Lecture notes: changing a nanobody against an archaeal exosome protein

The target is an exosome protein from Thermoprotei, and the sequence shown may be one domain of it.

Target sequence: MKTINRILQMHNMKKEKIVSSIEIETFSHATERRERVLKALLNLIPKELRNKIEENIKFDTLQGHYGNPIIFYRVKVTRDKGAQEIVEYILSNIDKIDSEIILHNIQERVDKSSFYLRLNKQNAYLGKFTLYDGDDVIRIKISFLPHIRGLEKIKTALFHLGLKETAR

Starting binder, a nanobody: EVQLVESGGGLVQPGGSLRLSCAASGGTFSTFSMGWFRQAPGKEREFVAAIFLRSGITAYADSVKGRFTISADNSKNTAYLQMNSLKPEDTAVYYCAKNALFSDPDWGQGTLVTVSS

Folding the sequences together gives this model.
């Protein structure tokens, strides 16, 4: 018991974490089932973290353009709660084509020490992580430690965290 | 660096209208959301409205439904809040926000709106 705990503690102390937080958010129209939206969000989360993360999902009722009710879902996961594990899970499941698109227009996705993604919500419900610029999206903000800022450092961090490279 | 400059606040009678503007500089305007929050004296800052600049989707707090309209002009990097049918309870400092629905938006300096007879 004590020896095993020391080994695990030493292993954790040597692991470098560079992600300070991840935020995941989406809208739902009143006719969309809550269970489907939660499934889409939780599919972005590794299975071992889902129960804890689900407890922290917040939602608010807002009004859309025509006075229609919409539900805003959000969750923030900090460094000590597994933020980097979630980021690694998401990035490693984005295919090479979408990874190439991210890298091609990465300047549009970076602000300070943060990196932004929009994923197709319906595909996330199906367990597929695909880029999407339409209305029905899951929005993701990945915040890095302050010294990881700017296009080149963030690009390097994304590859370290599992974003696929295009060989050439 | 993102900089947000609000304008358009002032004193107005109940039932009146004001239009707030928020000019954004630095960073990519169209990729993110813009929004407005407000803070009345002694109260917490509260959400008012947001617009997602790429899709044009808008969202509003219940308290301003049907009275306030958020819009954006991407060519001018400016978001607007049209406030109609103003009530005394709308009195507050109004803050423009970039990435308004994330937990740590970029904030403007605020513009005071006072609704009183």
């Amino acid at each position: 018991m004590k020896t095993i705990n020391r080994i695990l503690q030493m292993h954790n102390m040597k692991k470098e974490k560079i992600v300070s937080s991840i935020e995941i958010e989406t809208f739902s129209h009143a006719t969309e089932r809550r269970e489907r939206v939660l499934k889409a969000l939780l599919n972005l989360i590794p299975k071992e973290l889902r129960n804890k993360i689900e407890e922290n999902i917040k939602f608010d009722t807002l009004q859309g353009h025509y006075g229609n009710p919409i539900i805003f879902y959000r969750v923030k996961v900090t460094r000590d709660k597994g933020a980097q594990e979630i980021v690694e899970y998401i990035l490693s499941n984005i295919d090479k084509i979408d990874s190439e698109i991210i890298l091609h227009n990465i300047q549009e996705r970076v602000d300070k020490s943060s990196f932004y993604l929009r994923l197709n919500k319906q595909n996330a419900y199906l367990g597929k992580f695909t880029l999407y610029d339409g209305d029905d999206v899951i929005r993701i903000k990945i915040s890095f430690l302050p010294h990881i800022r700017g296009l080149e450092k963030i690009k390097t961090a994304l590859f370290h965290l599992g974003l696929k490279e295009t060989a050439r | 660096e993102v900089q947000l400059v609000e304008s358009g606040g002032g004193l107005v009678q109940p039932g009146g209208s004001l239009r707030l503007s928020c000019a954004a500089s630095g960073g990519t305007f169209s990729t993110f959301s813009m929004g407005w929050f407000r803070q009345a004296p002694g109260k917490e800052r509260e959400f008012v409205a947001a617009i997602f600049l790429r899709s044009g989707i808008t969202a509003y707090a219940d308290s301003v439904k049907g009275r306030f309209t958020i819009s954006a002009d991407n060519s001018k990097n400016t978001a607007y809040l049209q406030m109609n049918s103003l009530k005394p309870e709308d009195t507050a400092v109004y803050y423009c926000a970039k990435n308004a629905l994330f937990s740590d938006p970029d904030w403007g300096q605020g513009t005071l709106v006072t609704v009183s007879s």

Residues are numbered sequentially along each chain as shown. Structures and binding changes alike come from a computational model that scores predicted interfaces; nothing here was measured.

The first variant carried two mutations, F32->Q in the binder's CDR1 and D106->E in its CDR3. F32 packed against the target's Y116, while D106 formed a salt bridge with the target's K112 and sat near D111, which has the same charge. Together the mutations were predicted to impair binding, so the starting design remained the running best. Q32 still packed on Y116 and also reached R139, and E106 kept the pairing of D106, as expected for a side chain of the same charge. Elsewhere, the binder's R54 lost its salt bridge with the target's E108. The pair doesn't show which mutation was responsible.

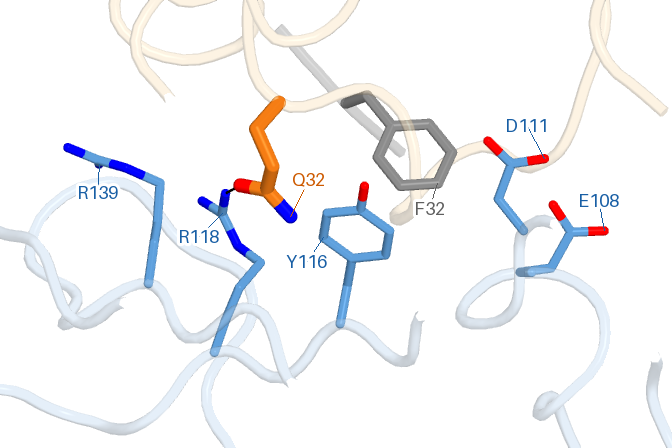
F32->Q in the binder, with the old side chain in gray, the new one in orange and target residues E108, D111, Y116, R118 and R139 in blue. Throughout, dashed lines are the polar contacts of just the one model drawn; the text counts only contacts that most of the models share.

The next variant joined T31->N in CDR1 to F102->H in CDR3. T31 hydrogen-bonded to the backbone of the target's E108, and its own backbone hydrogen-bonded to R118. F102 lay among the target's E23, E25, Y116, R139, I140 and K141. The modelled interface deteriorated greatly, and the model no longer placed the binder with confidence, so there were no new contacts to read. Histidine is smaller and more polar than phenylalanine, which may have weakened the packing, but the two mutations were not separated. The starting design stayed in place.

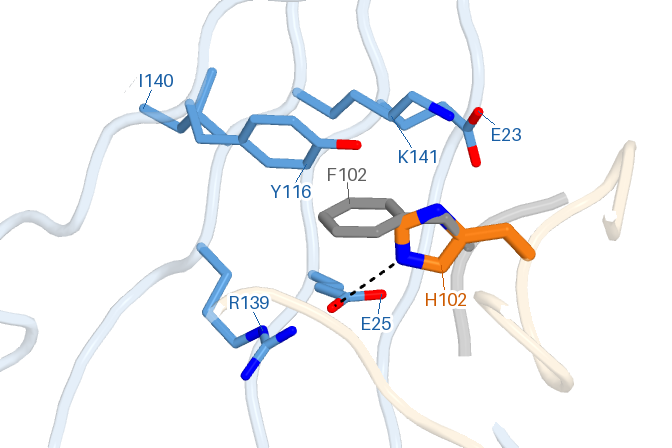
F102->H in the binder, with target residues E23, E25, Y116, R139, I140 and K141.

Two CDR2 mutations followed, L53->W and I57->R. L53 had no steady contact with the target, and I57 packed on the target's D135. This variant was predicted to improve binding and became the running best, so W53 and R57 were carried forward. W53 still had no steady contact. R57 formed a salt bridge with D135 and packed on F27, although it also lay near the like-charged R139. A likely reason for the gain is the pairing of opposite charges at D135, but W53 arrived at the same time and its share is unknown.

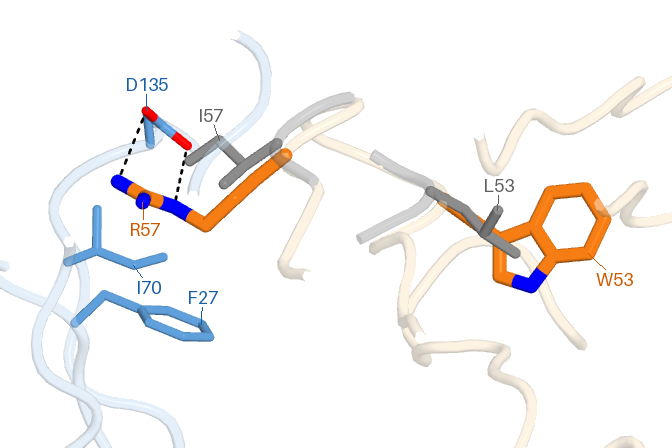
L53->W and I57->R in the binder, with target residues F27, I70 and D135.

F32->L in CDR1 was then combined with R54->Y in CDR2. F32 packed on Y116. R54 formed salt bridges with the target's E108 and D133, and packed on D133 and on R118 despite the like charge. The variant was expected to hurt binding badly, and no confident placement came out of the model. Tyrosine carries no positive charge to pair with those acids, and leucine is not aromatic; either change could have contributed. The running best was unchanged.

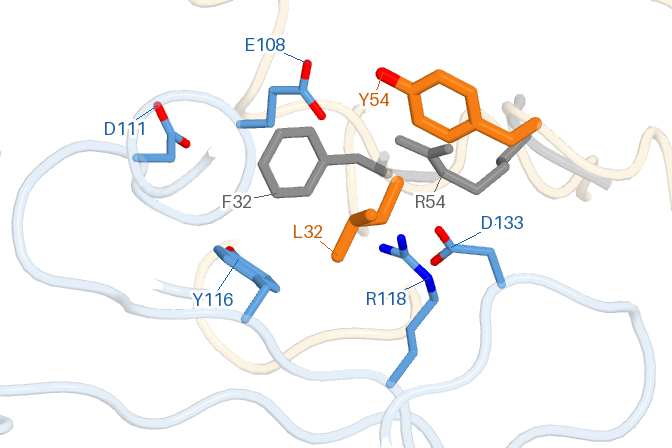
F32->L and R54->Y in the binder, laid onto the earlier design's pose, with target residues E108, D111, Y116, R118 and D133.

Another variant paired F52->L in CDR2 with F102->W in CDR3. F52 packed on the target's F27 and R139, and F102 filled the same patch as before, from E23 and E25 across to K141. Binding was predicted to be far weaker, and the running best held. The binder settled in a different pose, where L52 touched F27 and D135, and W102 packed on E25, T26, F27, F72, V137 and R139. The larger tryptophan may not have suited the space phenylalanine occupied, though F52->L may also have played a part.

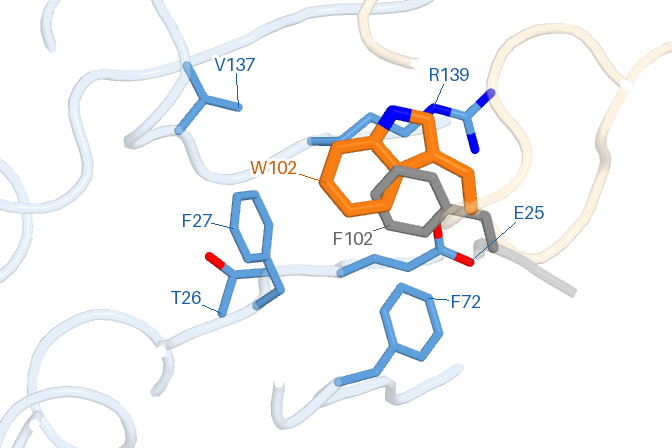
F102->W in the binder, with the old binder laid onto the new pose and target residues E25, T26, F27, F72, V137 and R139.

S103->W, in CDR3, was tried alone. The side chain of S103 hydrogen-bonded to the target's E23 and K76, and its backbone also bonded to E23. The modelled interface deteriorated, and S103 was retained. W103 kept the backbone bond but packed on K58, R74 and K76 instead of making the side-chain bonds. The pose shifted, and R54 lost its salt bridge with E108. The likely reason is that a bulky aromatic ring replaced a small polar group.

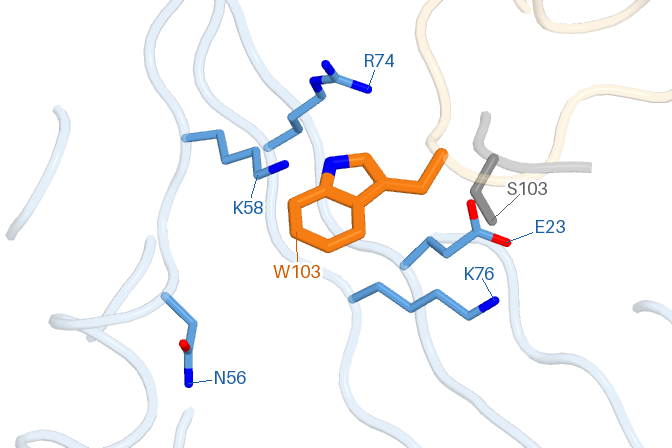
S103->W in the binder, with target residues E23, N56, K58, R74 and K76.

T31->Y, in CDR1, was also a single mutation. T31 packed on the target's E108 and hydrogen-bonded to its backbone. Predicted binding was essentially unchanged, so T31 stayed. Y31 hydrogen-bonded to N105 and packed on E108, R109 and R118. The new contacts may simply have made up for the lost bond, which would suggest some tolerance for size here.

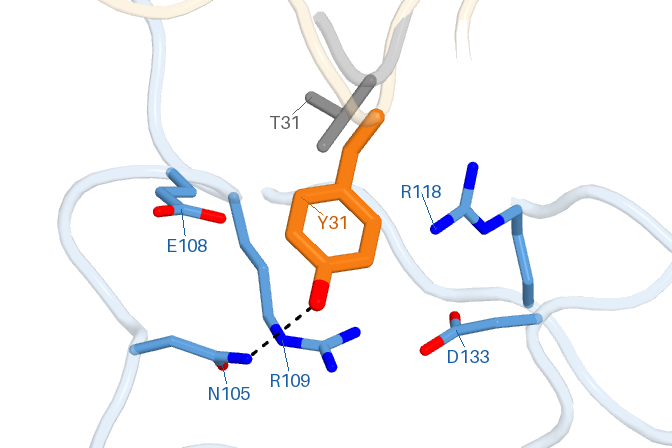
T31->Y in the binder, with target residues N105, E108, R109, R118 and D133.

S55->G in CDR2 came with F102->K in CDR3. S55 packed on D135, and F102 sat in its patch between the target's acids, Y116 and R139 to K141. Binding was predicted to suffer severely, without a confident pose, and the running best was kept. Lysine gives up the aromatic ring and brings a positive charge near R139 and K141, a plausible reason for the loss, but the effect of S55->G can't be separated from it.

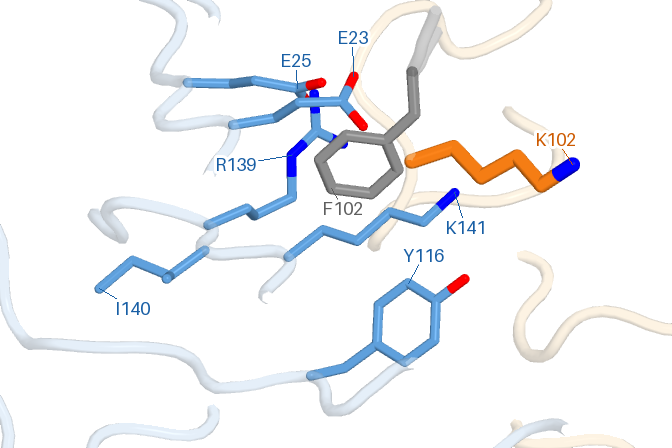
F102->K in the binder, with target residues E23, E25, Y116, R139, I140 and K141.

L101->K, in CDR3, stood alone. L101 packed on the target's F27 and F72. The mutation was expected to do great harm, and the model lost its confident placement of the binder. With no second mutation, the drop belongs to this position: a charged lysine is probably a poor replacement for a greasy side chain facing two phenylalanines. L101 remained.

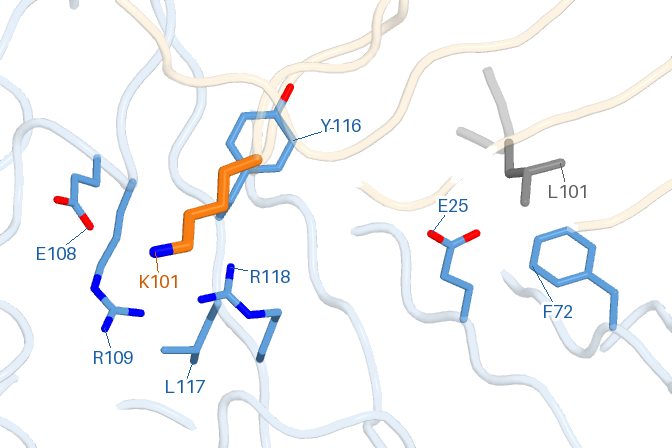
L101->K in the binder, laid onto the earlier design's pose, with target residues E25, F72, E108, R109, Y116, L117 and R118.

The same leucine was changed again as L101->A, together with R54->Y in CDR2. L101 still packed on F27 and F72, and R54 still paired with E108 and D133. The modelled interface fell apart, again with no confident pose, and neither mutation was kept. Alanine is nonpolar but much smaller, so it would cover less of the phenylalanines, while tyrosine would lose the charge pairing. The variant doesn't apportion the blame.

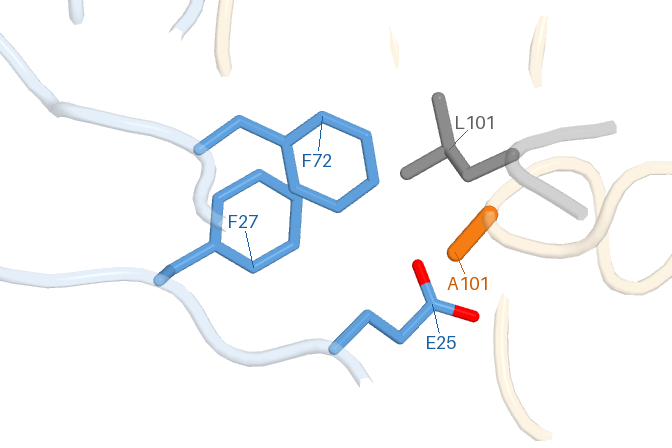
L101->A in the binder, with target residues E25, F27 and F72.

F32->D put an acid in CDR1 where F32 packed on Y116. Binding was predicted to improve, and D32 joined the running best. It still packed on Y116 and gained a salt bridge with the target's R139. That pairing of opposite charges is the likely reason, and here a single mutation accounts for the gain.

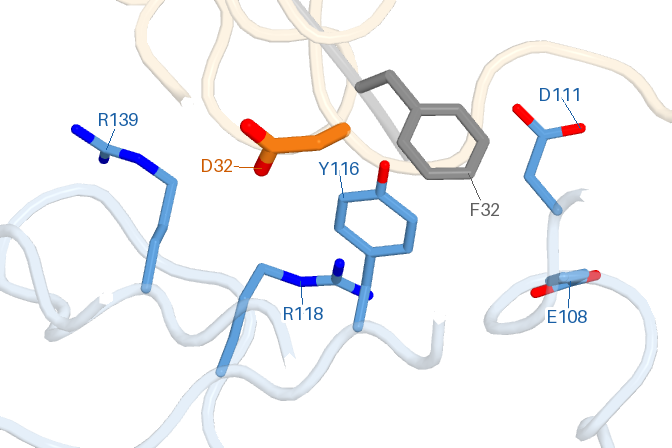
F32->D in the binder, with target residues E108, D111, Y116, R118 and R139.

S103->G returned to the CDR3 serine. The S103 side chain hydrogen-bonded to E23 and K76, and its backbone bonded to E23 and K141. This mutation was predicted to impair binding greatly, and the serine was kept. G103 made only a backbone hydrogen bond, to E25; the pose shifted, and R54 lost its salt bridge with E108. Glycine has no side chain with which to make the serine's bonds, which probably explains at least part of the loss.

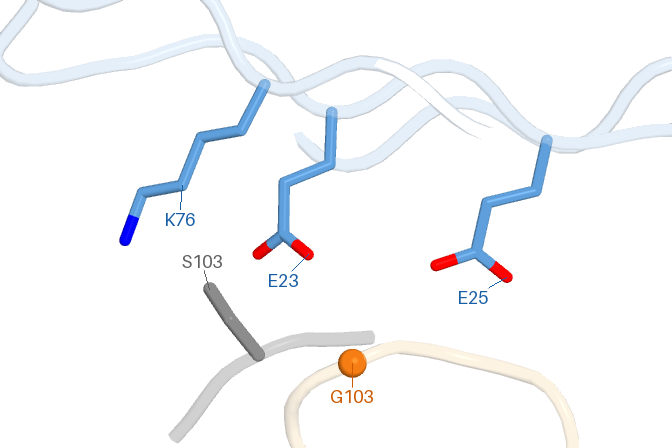
S103->G in the binder, with target residues E23, E25 and K76.

D32->Y changed the new CDR1 acid, which packed on Y116 and paired with R139. The mutation was expected to hurt binding severely, so D32 stayed. Y32 packed on Y116 and R118, but the salt bridge with R139 was gone, as was the one between the binder's R57 and the target's D135. Losing the negative charge is a likely contributor.

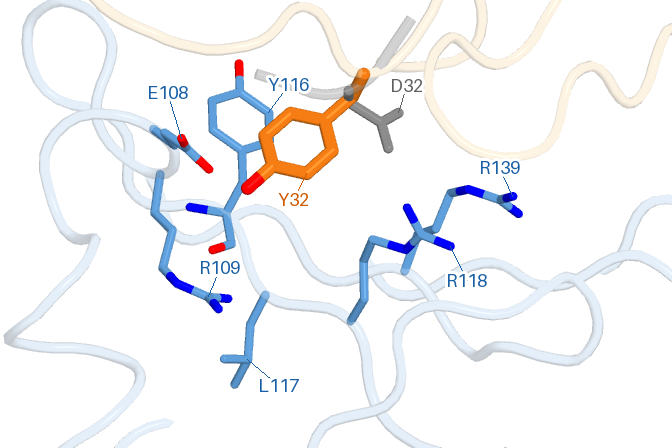
D32->Y in the binder, with target residues E108, R109, Y116, L117, R118 and R139.

R54->K, in CDR2, exchanged one positive side chain for another. R54 formed salt bridges with E108 and D133 and packed on D133 and R118. The modelled interface improved, and K54 was carried forward. K54 kept the salt bridge with E108 and the packing on both residues, but not the salt bridge with D133. Keeping the positive charge fits the retained pairing, yet the contacts don't explain why lysine came out ahead.

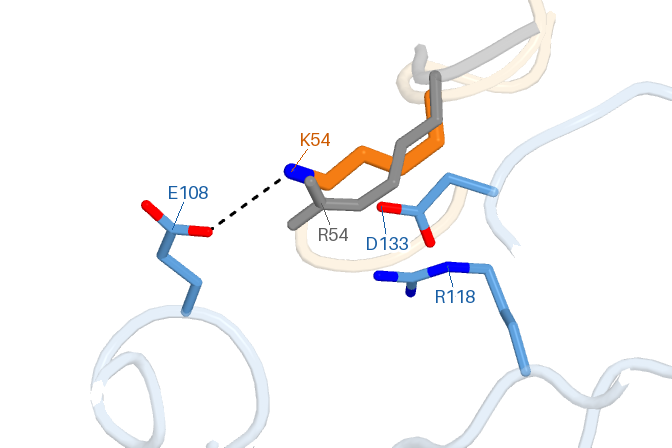
R54->K in the binder, with target residues E108, R118 and D133.

N99->E and F102->K changed CDR3 together. N99 hydrogen-bonded to Y116 and packed on it, beside the F102 patch. Predicted binding dropped sharply, with no confident pose, and the running best stood. Both mutations put a charge where an uncharged side chain had met the target, which may have been costly, but their effects can't be told apart.

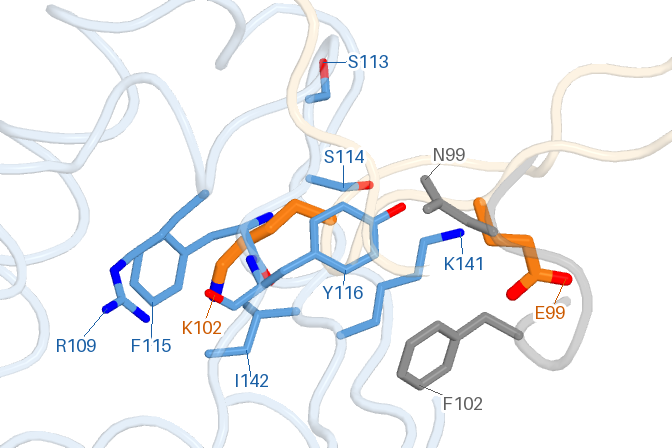
N99->E and F102->K in the binder, laid onto the earlier design's pose, with target residues R109, S113, S114, F115, Y116, K141 and I142.

T31->S in CDR1 was paired with F102->Y in CDR3. T31 now packed on E108, R109 and Y116, with a backbone hydrogen bond to R118, and F102 held its usual patch. The variant was predicted to bind far less well, and it was set aside. S31 had no steady contact, Y102 packed on only E25, F27 and R139, and the shifted pose cost D32 its salt bridge with R139. Tyrosine adds a polar hydroxyl to the phenylalanine ring, which may not suit this spot, though T31->S could have contributed.

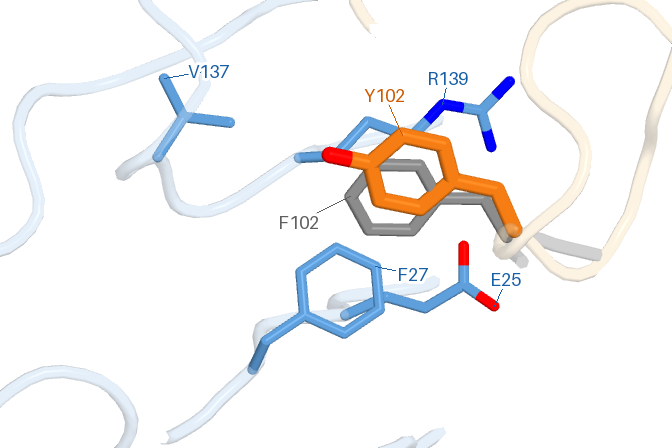
F102->Y in the binder, with the old binder laid onto the new pose and target residues E25, F27, V137 and R139.

R57->T in CDR2 was combined with N99->Y in CDR3. R57 packed on F27 and D135 and formed a salt bridge with D135; N99 bonded to and packed on Y116. The modelled interface deteriorated greatly, with no confident placement, and both original residues were kept. Threonine can't form the salt bridge with D135, a probable cost, but N99->Y may have added its own.

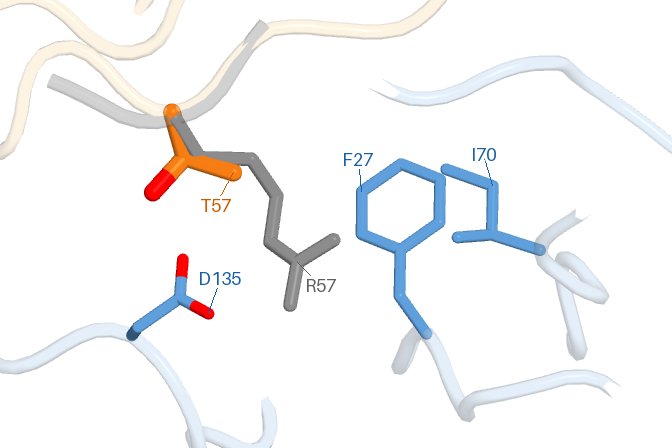
R57->T in the binder, laid onto the earlier design's pose, with target residues F27, I70 and D135.

The overall best was therefore the running best that already held W53, R57, D32 and K54. It was predicted to bind far better than the starting design, with a confident interface.

Final binder: EVQLVESGGGLVQPGGSLRLSCAASGGTFSTDSMGWFRQAPGKEREFVAAIFWKSGRTAYADSVKGRFTISADNSKNTAYLQMNSLKPEDTAVYYCAKNALFSDPDWGQGTLVTVSS

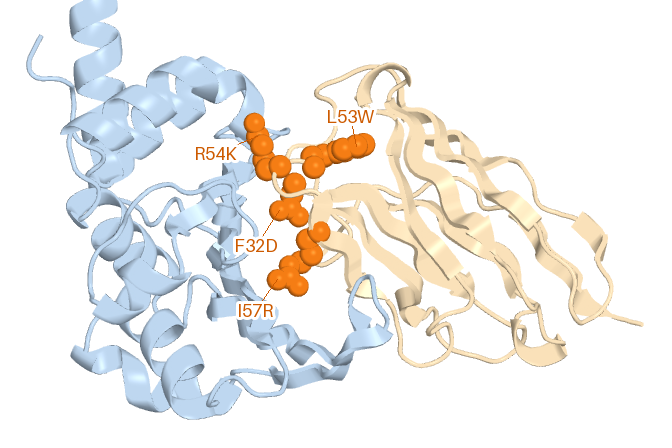
The whole final complex, with the target in pale blue, the binder in pale orange and the side chains that differ from the start as orange spheres.

Taken together, the predictions favor a binder that matches charge around the edges and keeps a greasy center in CDR3. At position 32, an acid facing the target's R139 did best, and uncharged Q, L and Y did not help. Position 54 favors a positive side chain near E108, with lysine ahead of arginine. Position 57 probably favors arginine opposite D135, although it was never tested alone. L101 should stay large and greasy against F27 and F72, and lysine there is the clearest thing to avoid. F102 appears to need its phenylalanine, since H, W, K and Y all accompanied large losses, but always beside another mutation. S103 should stay small and polar, as both tryptophan and glycine did harm alone. N99 is best left in place against Y116, on weaker evidence, while position 31 seems to tolerate tyrosine.